Q: The target is a bacterial ATPase, possibly just one domain of it: MNKALYIALSFLISTSVFGQKKADVTFSVRGNCGMCEEKIEAAYDVKGIVSADYDLEHEEMHVVYKTKYFNCIMCVQRLAANVGYDTQDVKANDDVYNELADCCKYRTSEQKKSCSGNH

The starting antibody Fv, numbered sequentially along each chain, is: VH: EVQLVESGGGLVKPGGSLRLSCAASGFTFDDFAMHWVRQTPEKRLEWVATINAGGDKKYFPDSVKGRFTISRDNAKNSLYLQMNSLRAEDTAVYYCARIYDDPYDIYITALDVWGQGTTVTVSS VL: DIVMTQTPLSLSVTPGQPASISCKSSQRLIYFDGLNRLNWYLQKPGQSPQLLIYYASTRFSGVPDRFSGSGSGTDFTLKISRVEAEDVGVYYCMQSLQFPRTFGGGTKVEIK

The predicted pose of the binder on its target:
């Protein structure tokens, strides 16, 4: 009872006082190697992305972004898809996917791989 | 006017440390990842570090990983590069830079604003 | 790492004549939108680098139309249709598709 009231009050105080809106989302992103993680996170080096953290083991992406710059969850997912990595709701373009290093070809392999450093 | 101003460069002996600062003005600093790029005496440009807008994700090339760290203070519009265990090959002009701010294209990744640079010389 | 190779290392150009600089990447730089993440910079003597071209062929605001970029995939070219004295400096290509961000070795342009 009291904990639910504190959470509700904390939420109301947060939303009414500090106007700048951010969204916090988690979605799946395919990836099978450590170099995939760096490439996926580098794709989020754009205006309006506050934080982007990819968990290779669970194939999960956690993104905090400013809603001023991104107006849909699929728009945020598209950043990873744009560099060749299928997401929960957005598939990477086949040509971009096919340019990935062979050790990163996750569509044809289910096992995590170790890649060489030149990808 | 959009400006980035680096400071903190100087002469240091190998194994020493320096902390560089970059003061930002004229734009919403916490909207942007920030970057450090260095230019060697041979005029080669090398990316050195990136920090995301929130300050919690940091990226480095192998040449400086473990020796350099990057931080930011969004309340002060300031970016920092802590350089430890300095080597002669770290001698360079260090620039801070941001990605291009285009109101119609959020996917641009070019660096449009660079500071004037601060010189770091590592020598005995 | 994506290796960026620029040629030539230097150019001596008579004023008013064209110049052409090549940049080759070890991997394709194309993004899903069909636009290459290839950027061109000019560093004039005593100055910091300044952005000239992004998306391989799009001029940055205020850049004269004598500068043009072309190419796709792994082969890119910067052309200056008529070199002027203010164009002297070192030109760099840079890929911004992935980390580490990497630069070409630079091309020094001088006036004869």
């Amino acid at each position: 009872m009291n904990k639910a009231l504190y959470i509700a009050l904390s939420f109301l105080i947060s939303t009414s006082v500090f106007g700048q809106k951010k969204a916090d989302v988690t979605f799946s992103v395919r990836g099978n190697c450590g170099m995939c993680e760096e490439k996926i996170e580098a794709a989020y080096d754009v205006k309006g992305i506050v934080s982007a953290d990819y968990d290779l083991e669970h194939e999960e992406m956690h993104v905090v972004y400013k809603t001023k710059y991104f107006n849909c969850i699929m728009c945020v997912q598209r950043l990873a898809a744009n560099v060749g990595y299928d997401t929960q709701d957005v598939k990477a373009n086949d040509d971009v996917y096919n340019e990935l290093a062979d050790c990163c070809k996750y569509r044809t392999s289910e096992q995590k791989k170790s890649c060489s450093g030149n990808h | 006017e959009v400006q980035l101003v680096e400071s903190g460069g100087g002469l240091v002996k190998p194994g020493g440390s320096l902390r560089l600062s970059c003061a930002a003005s004229g734009f919403t600093f916490d909207d942007f990842a920030m970057h450090w790029v260095r230019q060697t005496p041979e005029k080669r440009l090398e990316w050195v570090a990136t920090i995301n807008a929130g300050g919690d994700k940091k990226y480095f090339p192998d040449s400086v990983k473990g020796r350099f760290t990057i931080s930011r203070d969004n309340a002060k519009n300031s970016l920092y590069l802590q350089m430890n265990s300095l080597r002669a090959e770290d001698t360079a002009v260090y620039y801070c830079a941001r990605i291009y701010d285009d109101p119609y294209d959020i996917y641009i990744t070019a660096l449009d604003v660079w500071g004037q640079g601060t010189t770091v010389t590592v020598s005995s | 790492d994506i290796v960026m190779t620029q040629t030539p290392l230097s150019l001596s150009v008579t004023p008013g004549q064209p110049a052409s600089i090549s940049c080759k990447s070890s991997q394709r730089l194309i993004y899903f939108d069909g636009l290459n993440r290839l950027n061109w910079y000019l560093q004039k003597p005593g100055q910091s680098p300044q952005l000239l071209i992004y998306y391989a062929s799009t001029r940055f605001s205020g850049v004269p139309d004598r500068f043009s970029g072309s190419g796709s995939g792994t082969d890119f070219t910067l052309k200056i249709s008529r070199v002027e004295a203010e164009d002297v400096g070192v030109y760099y290509c840079m890929q911004s598709l992935q980390f580490p961000r990497t630069f070409g070795g630079g091309t020094k342009v001088e006036i004869k």

A: All structures and binding outcomes here are computer predictions, not measurements.

Q: Does heavy Asp31Asn strengthen the antibody's hold on the target?

A: No, predicted binding gets weaker. In CDR-H1, Asp31 forms a salt bridge with target Lys66 and hydrogen bonds to target Tyr69 and the Gly48 backbone. The variant has no reliable pose, but asparagine is similar in shape and neutral, which suggests the charge matters.

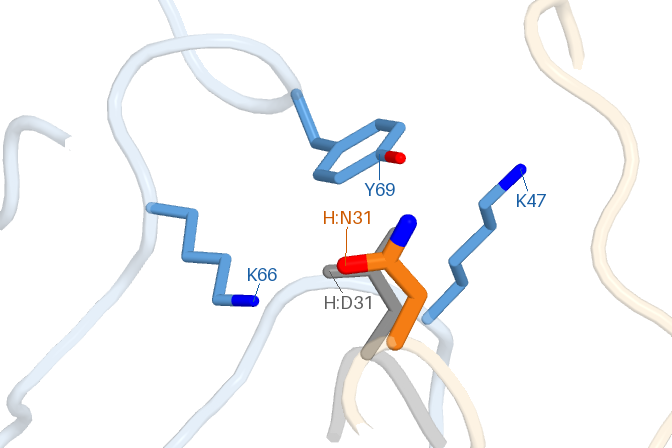
Heavy Asp31Asn is overlaid on the earlier pose, with the old side chain gray, the new one orange, and target Lys47, Lys66 and Tyr69 blue. These views use one predicted model apiece and draw its polar contacts as dashes; the text follows the consensus of the predictions, so the two can differ.

Q: Does the candidate combining heavy Asp31Tyr and heavy Tyr59Trp enhance binding?

A: No, it reduces modelled binding. It removes the acid facing target Lys66, along with the CDR-H2 tyrosine that rests against target Glu41 and hydrogen bonds to it. The new rings cannot be placed confidently, and neither substitution can be blamed alone.

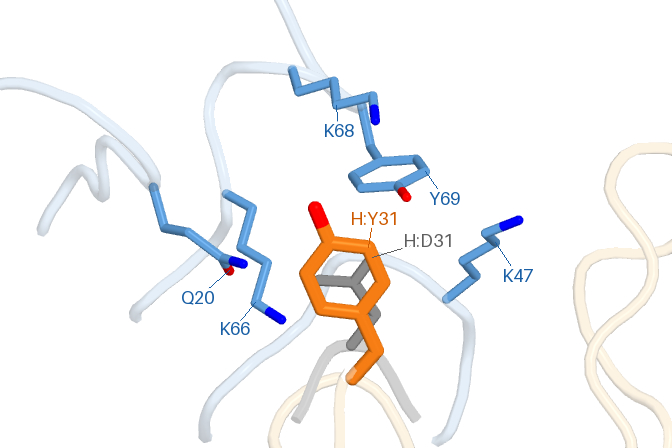
Heavy Asp31Tyr is shown with target Lys47, Lys66, Lys68 and Tyr69.

Q: Is heavy Asp31Glu bad news for binding?

A: Neither good nor bad, as predicted, so the starting design remains the current lead. Glutamate keeps the salt bridge to target Lys66 and the hydrogen bond to Tyr69. The backbone bond to target Gly48 goes, as does heavy Tyr59's hydrogen bond to target Glu41, apparently at little cost.

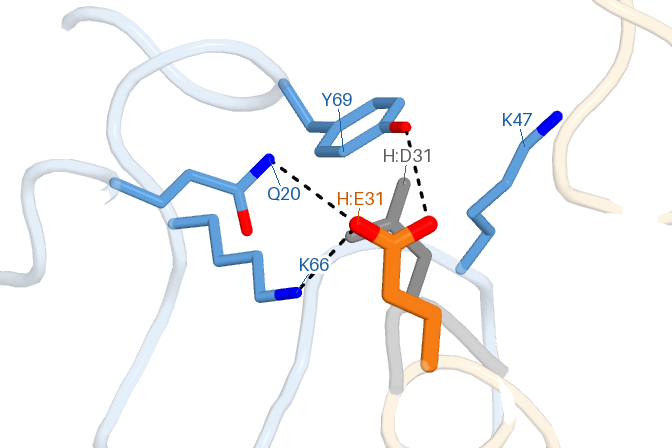
Heavy Asp31Glu is shown with target Gln20, Lys47, Lys66 and Tyr69.

Q: By your best estimate, does light Gln98Ile strengthen, weaken or preserve binding?

A: Preserves it, by this estimate, and the substitution is not kept. Either residue at this CDR-L3 position lies against target Lys39, so that contact seems not to need glutamine's amide.

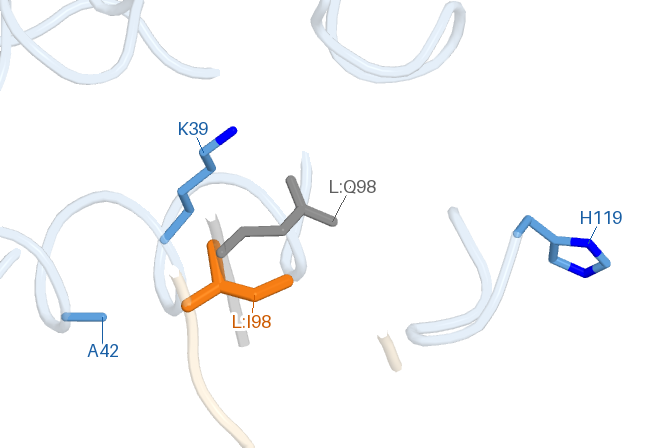
Light Gln98Ile is shown with target Lys39, Ala42 and His119.

Q: Does light Phe32Glu tighten the hold on the target?

A: No, binding is predicted to weaken. In CDR-L1, Phe32 leans on target Asn82, and their backbones share a hydrogen bond. A charged side chain may be awkward so close to the target, but the variant's pose is too uncertain to confirm that.

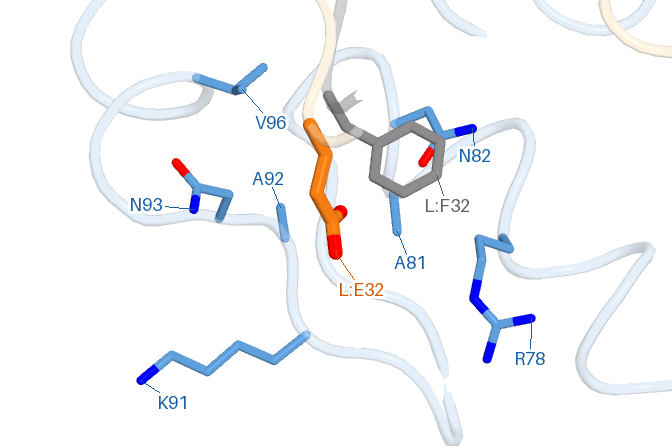
Light Phe32Glu is shown with target Arg78, Asn82, Asn93 and Val96.

Q: Does the light Tyr31Gly candidate enhance binding?

A: No, it reduces computed binding. This CDR-L1 tyrosine hydrogen bonds to target Asn82 and sits against both Asn82 and Val83. No dependable pose emerges for glycine, which probably suffers from having neither a ring for packing nor a hydroxyl.

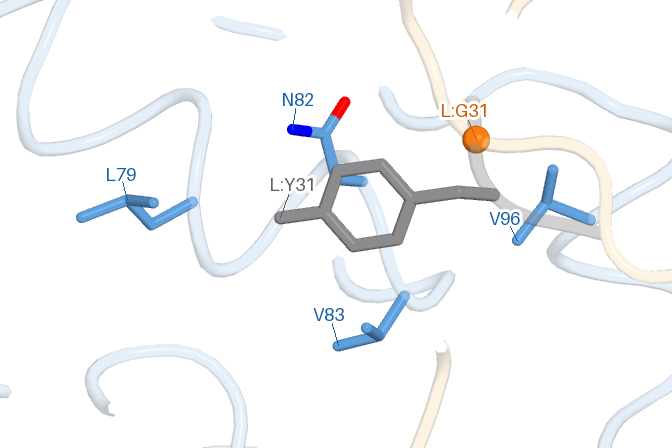
Light Tyr31Gly is shown with target Leu79, Asn82, Val83 and Val96.

Q: Is heavy Asp31Gln bad news for binding?

A: Yes, the prediction is unfavorable, and the new contacts are uncertain. Glutamine has the reach of the tolerated glutamate but cannot form a salt bridge with target Lys66. With both amides faring worse than their matching acids, charge appears to matter more than length.

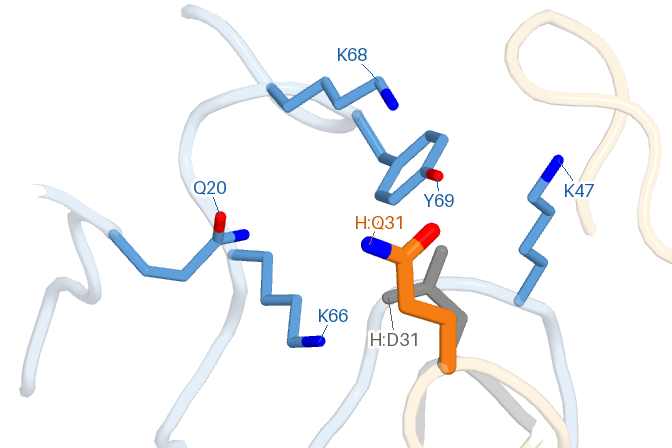
Heavy Asp31Gln is overlaid on the earlier pose beside target Lys47, Lys66, Lys68 and Tyr69.

Q: Would you expect heavy Asp31Arg to strengthen, weaken or preserve binding?

A: Weaken it, according to the model. Arginine puts a positive charge where aspartate pairs with target Lys66, with target Lys47 and Lys68 nearby. Repulsion may compound the loss of the acid, though there is no trustworthy pose to show it.

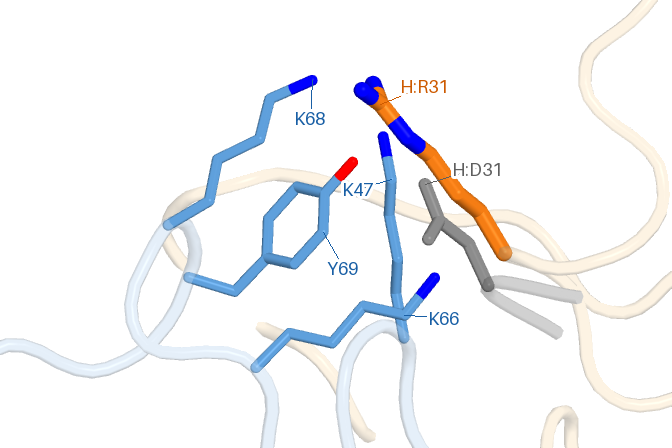
Heavy Asp31Arg is overlaid on the earlier pose beside target Lys47, Lys66, Lys68 and Tyr69.

Q: Does light Phe32Gly strengthen the antibody's hold?

A: Yes, predicted binding is far stronger, and this becomes the current lead. The ring's packing against target Asn82 disappears, but glycine keeps the backbone pairing and adds another hydrogen bond from its backbone to Asn82. Having no side chain may let the loop settle in a way that phenylalanine and glutamate cannot.

The heavy chain's contacts shift too. Its Asp31 gains a salt bridge with target Lys68, its Asp102 a backbone hydrogen bond with target Lys47, and its Tyr107 contact with target Phe70, while its Asp101 loses packing against Lys47.

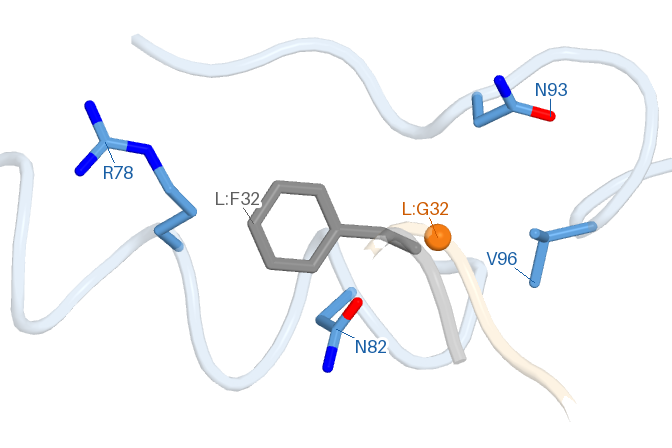
Light Phe32Gly is shown with target Arg78, Asn82, Asn93 and Val96.

Q: Does adding heavy Lys57Phe enhance binding?

A: No, it sharply reduces predicted binding. In CDR-H2, Lys57 forms salt bridges with target Glu41 and Asp53. The model cannot place the variant with confidence, but a neutral, hydrophobic ring is presumably a poor partner for this acidic patch.

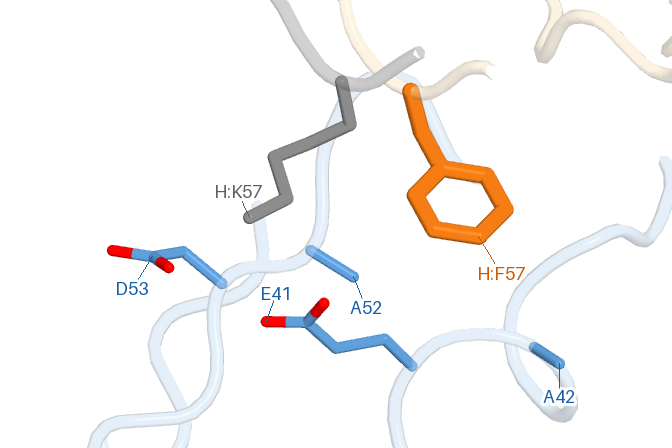
Heavy Lys57Phe is shown with target Glu41, Ala42, Ala52 and Asp53.

Q: Is heavy Asn52Phe bad news for binding?

A: No, it is predicted to be good news, and this candidate becomes the current lead. Asparagine at this CDR-H2 position hydrogen bonds to the backbone of target Val50. Phenylalanine gives that up and spreads across target Tyr44, Asp45, Ile49, Val50, Ser51 and Ala52, while heavy Lys57 also gains contact with target Ala52. Broad packing seems to be worth more here than the polar bond it replaces.

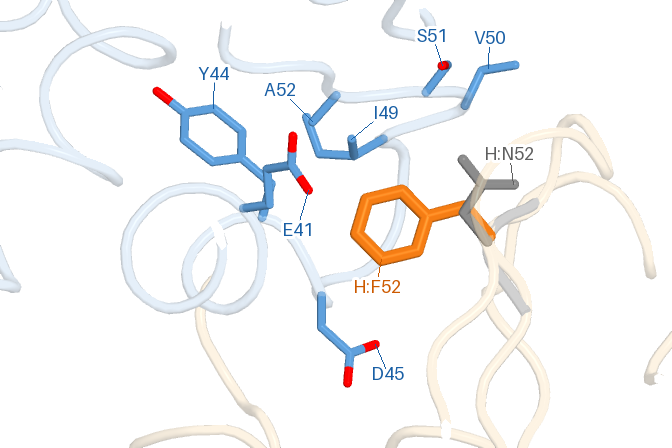
Heavy Asn52Phe is shown with target Tyr44, Asp45, Ile49, Val50, Ser51 and Ala52.

Q: What is your estimate for heavy His35Gly: stronger, weaker or unchanged binding?

A: Far weaker, by this estimate. In CDR-H1, His35 hydrogen bonds to target Asp45, whereas glycine makes no lasting contact. Heavy Ile99 also loses its packing against target Val46, and light Phe99 against target Glu38. Gains elsewhere, including light Arg101 bonding to the backbone of target Ala42, do not compensate. The histidine may support neighboring loops as well as engaging Asp45.

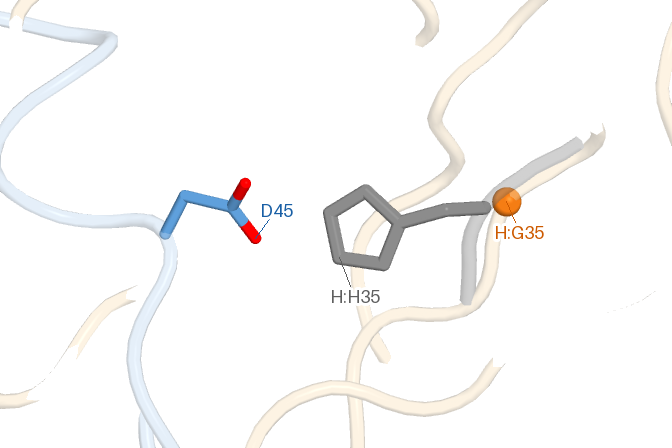
Heavy His35Gly is shown with target Asp45.

Q: Do heavy Asp112Ala and light Ile30Leu together strengthen the hold?

A: Yes, they strengthen modelled binding, and both join the current lead. In CDR-L1, Leu30 reaches target Val96, where isoleucine has no stable contact, perhaps because leucine branches farther from the backbone. Heavy position 112, in CDR-H3, makes no consistent target contact before or after.

Elsewhere, light Tyr31 gains a hydrogen bond to target Asn82, and heavy Asp31 and Asp101 come to rest against target Lys47. Some contacts fade, including heavy Asp31's salt bridge with target Lys68. Since the substitutions arrive together, neither can take the credit alone.

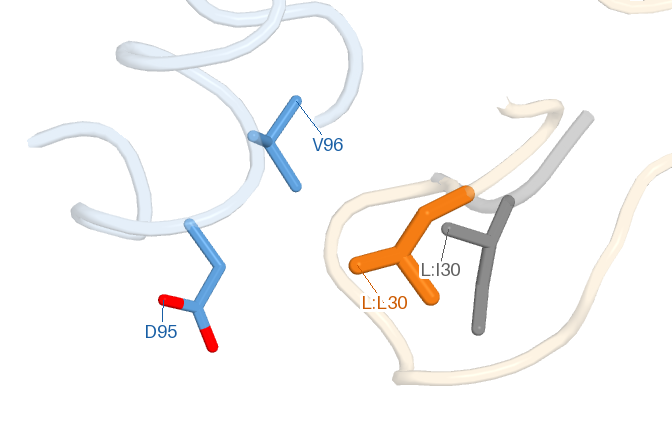
Light Ile30Leu is shown with target Asp95 and Val96.

Q: Does the heavy Tyr107Trp candidate enhance binding?

A: No, computed binding is essentially unaltered, so tyrosine stays. Either ring at this CDR-H3 position lies against target Leu79. Heavy Phe52 picks up contact with target Val50, but the larger ring at 107 finds no new partner.

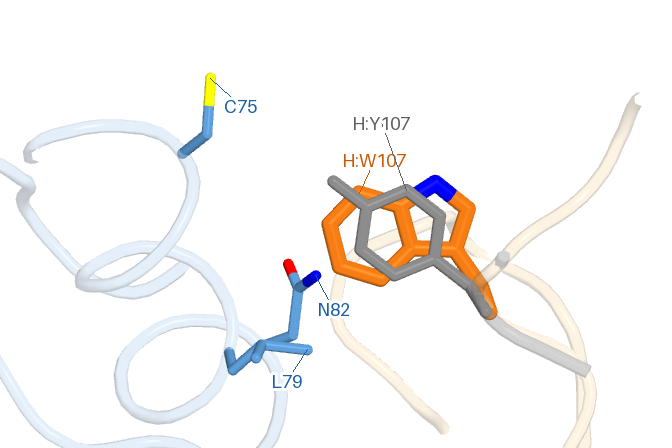
Heavy Tyr107Trp is shown with target Cys75, Leu79 and Asn82.

Q: Is heavy Ile106Arg with light Asp33Gly bad news for binding?

A: Neither good nor bad in the prediction, so the current lead stands. In CDR-H3, isoleucine's contact with target Phe70 gives way to arginine lying against target Tyr69, near the like charge of target Lys47. In CDR-L1, Asp33 only grazes target Asn82 and glycine makes no steady contact, while light Leu30 extends its packing to target Asp95 and Glu99. Gains and losses may cancel, but the separate effects are unknown.

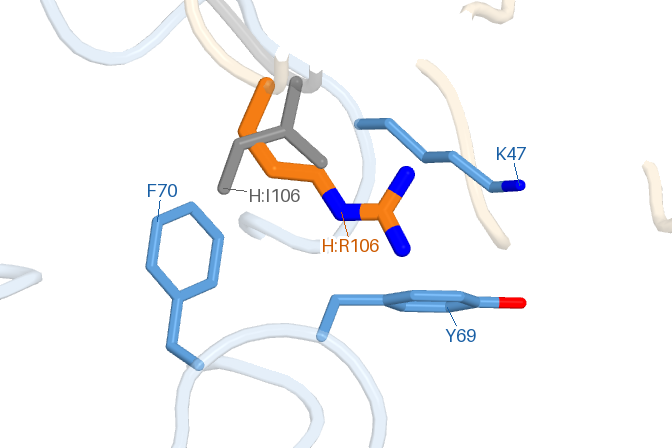
Heavy Ile106Arg is shown with target Lys47, Tyr69 and Phe70.

Q: Which candidate ranks best overall?

A: The one carrying heavy Asn52Phe and Asp112Ala with light Ile30Leu and Phe32Gly, which is predicted to bind far better than the start. Its sequence is: VH: EVQLVESGGGLVKPGGSLRLSCAASGFTFDDFAMHWVRQTPEKRLEWVATIFAGGDKKYFPDSVKGRFTISRDNAKNSLYLQMNSLRAEDTAVYYCARIYDDPYDIYITALAVWGQGTTVTVSS VL: DIVMTQTPLSLSVTPGQPASISCKSSQRLLYGDGLNRLNWYLQKPGQSPQLLIYYASTRFSGVPDRFSGSGSGTDFTLKISRVEAEDVGVYYCMQSLQFPRTFGGGTKVEIK

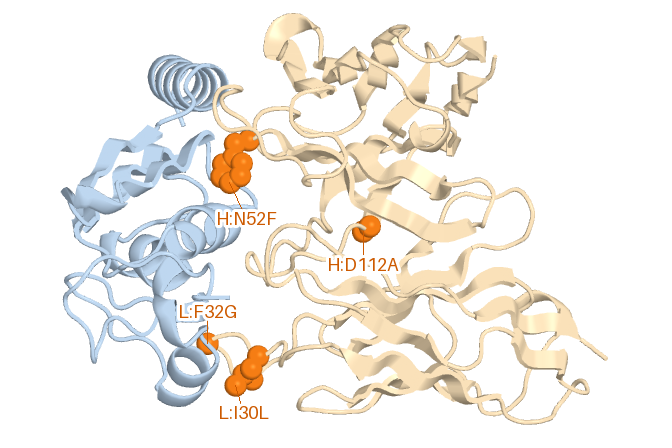
The whole final complex shows the target in pale blue and the antibody in pale orange, with side chains that differ from the start as orange spheres.

Q: What does this target want from a binder?

A: On the heavy chain, the predictions favor complementary polar groups: an acid at 31 for target Lys66 and Tyr69, histidine at 35 for target Asp45, and lysine at 57 for target Glu41 and Asp53. They also favor phenylalanine at heavy 52, covering the surface around target Tyr44 and Ile49.

On the light chain, they favor tyrosine at 31 against target Asn82 and Val83, and glycine at 32 pairing with the Asn82 backbone. Light Leu30, against target Val96, is supported only in combination with heavy Ala112. Untested salt bridges also span the modelled interface, from heavy Asp30 and Asp101 to target Lys66 and Lys47, and from light Arg28 and Arg101 to target Glu99 and Asp45, respectively.

Isoleucine at light 98 and tryptophan at heavy 107 are tolerated without predicted gain. The predictions argue against neutral or positive residues at heavy 31, a hydrophobic ring at heavy 57, glutamate at light 32, and glycine at heavy 35 or light 31.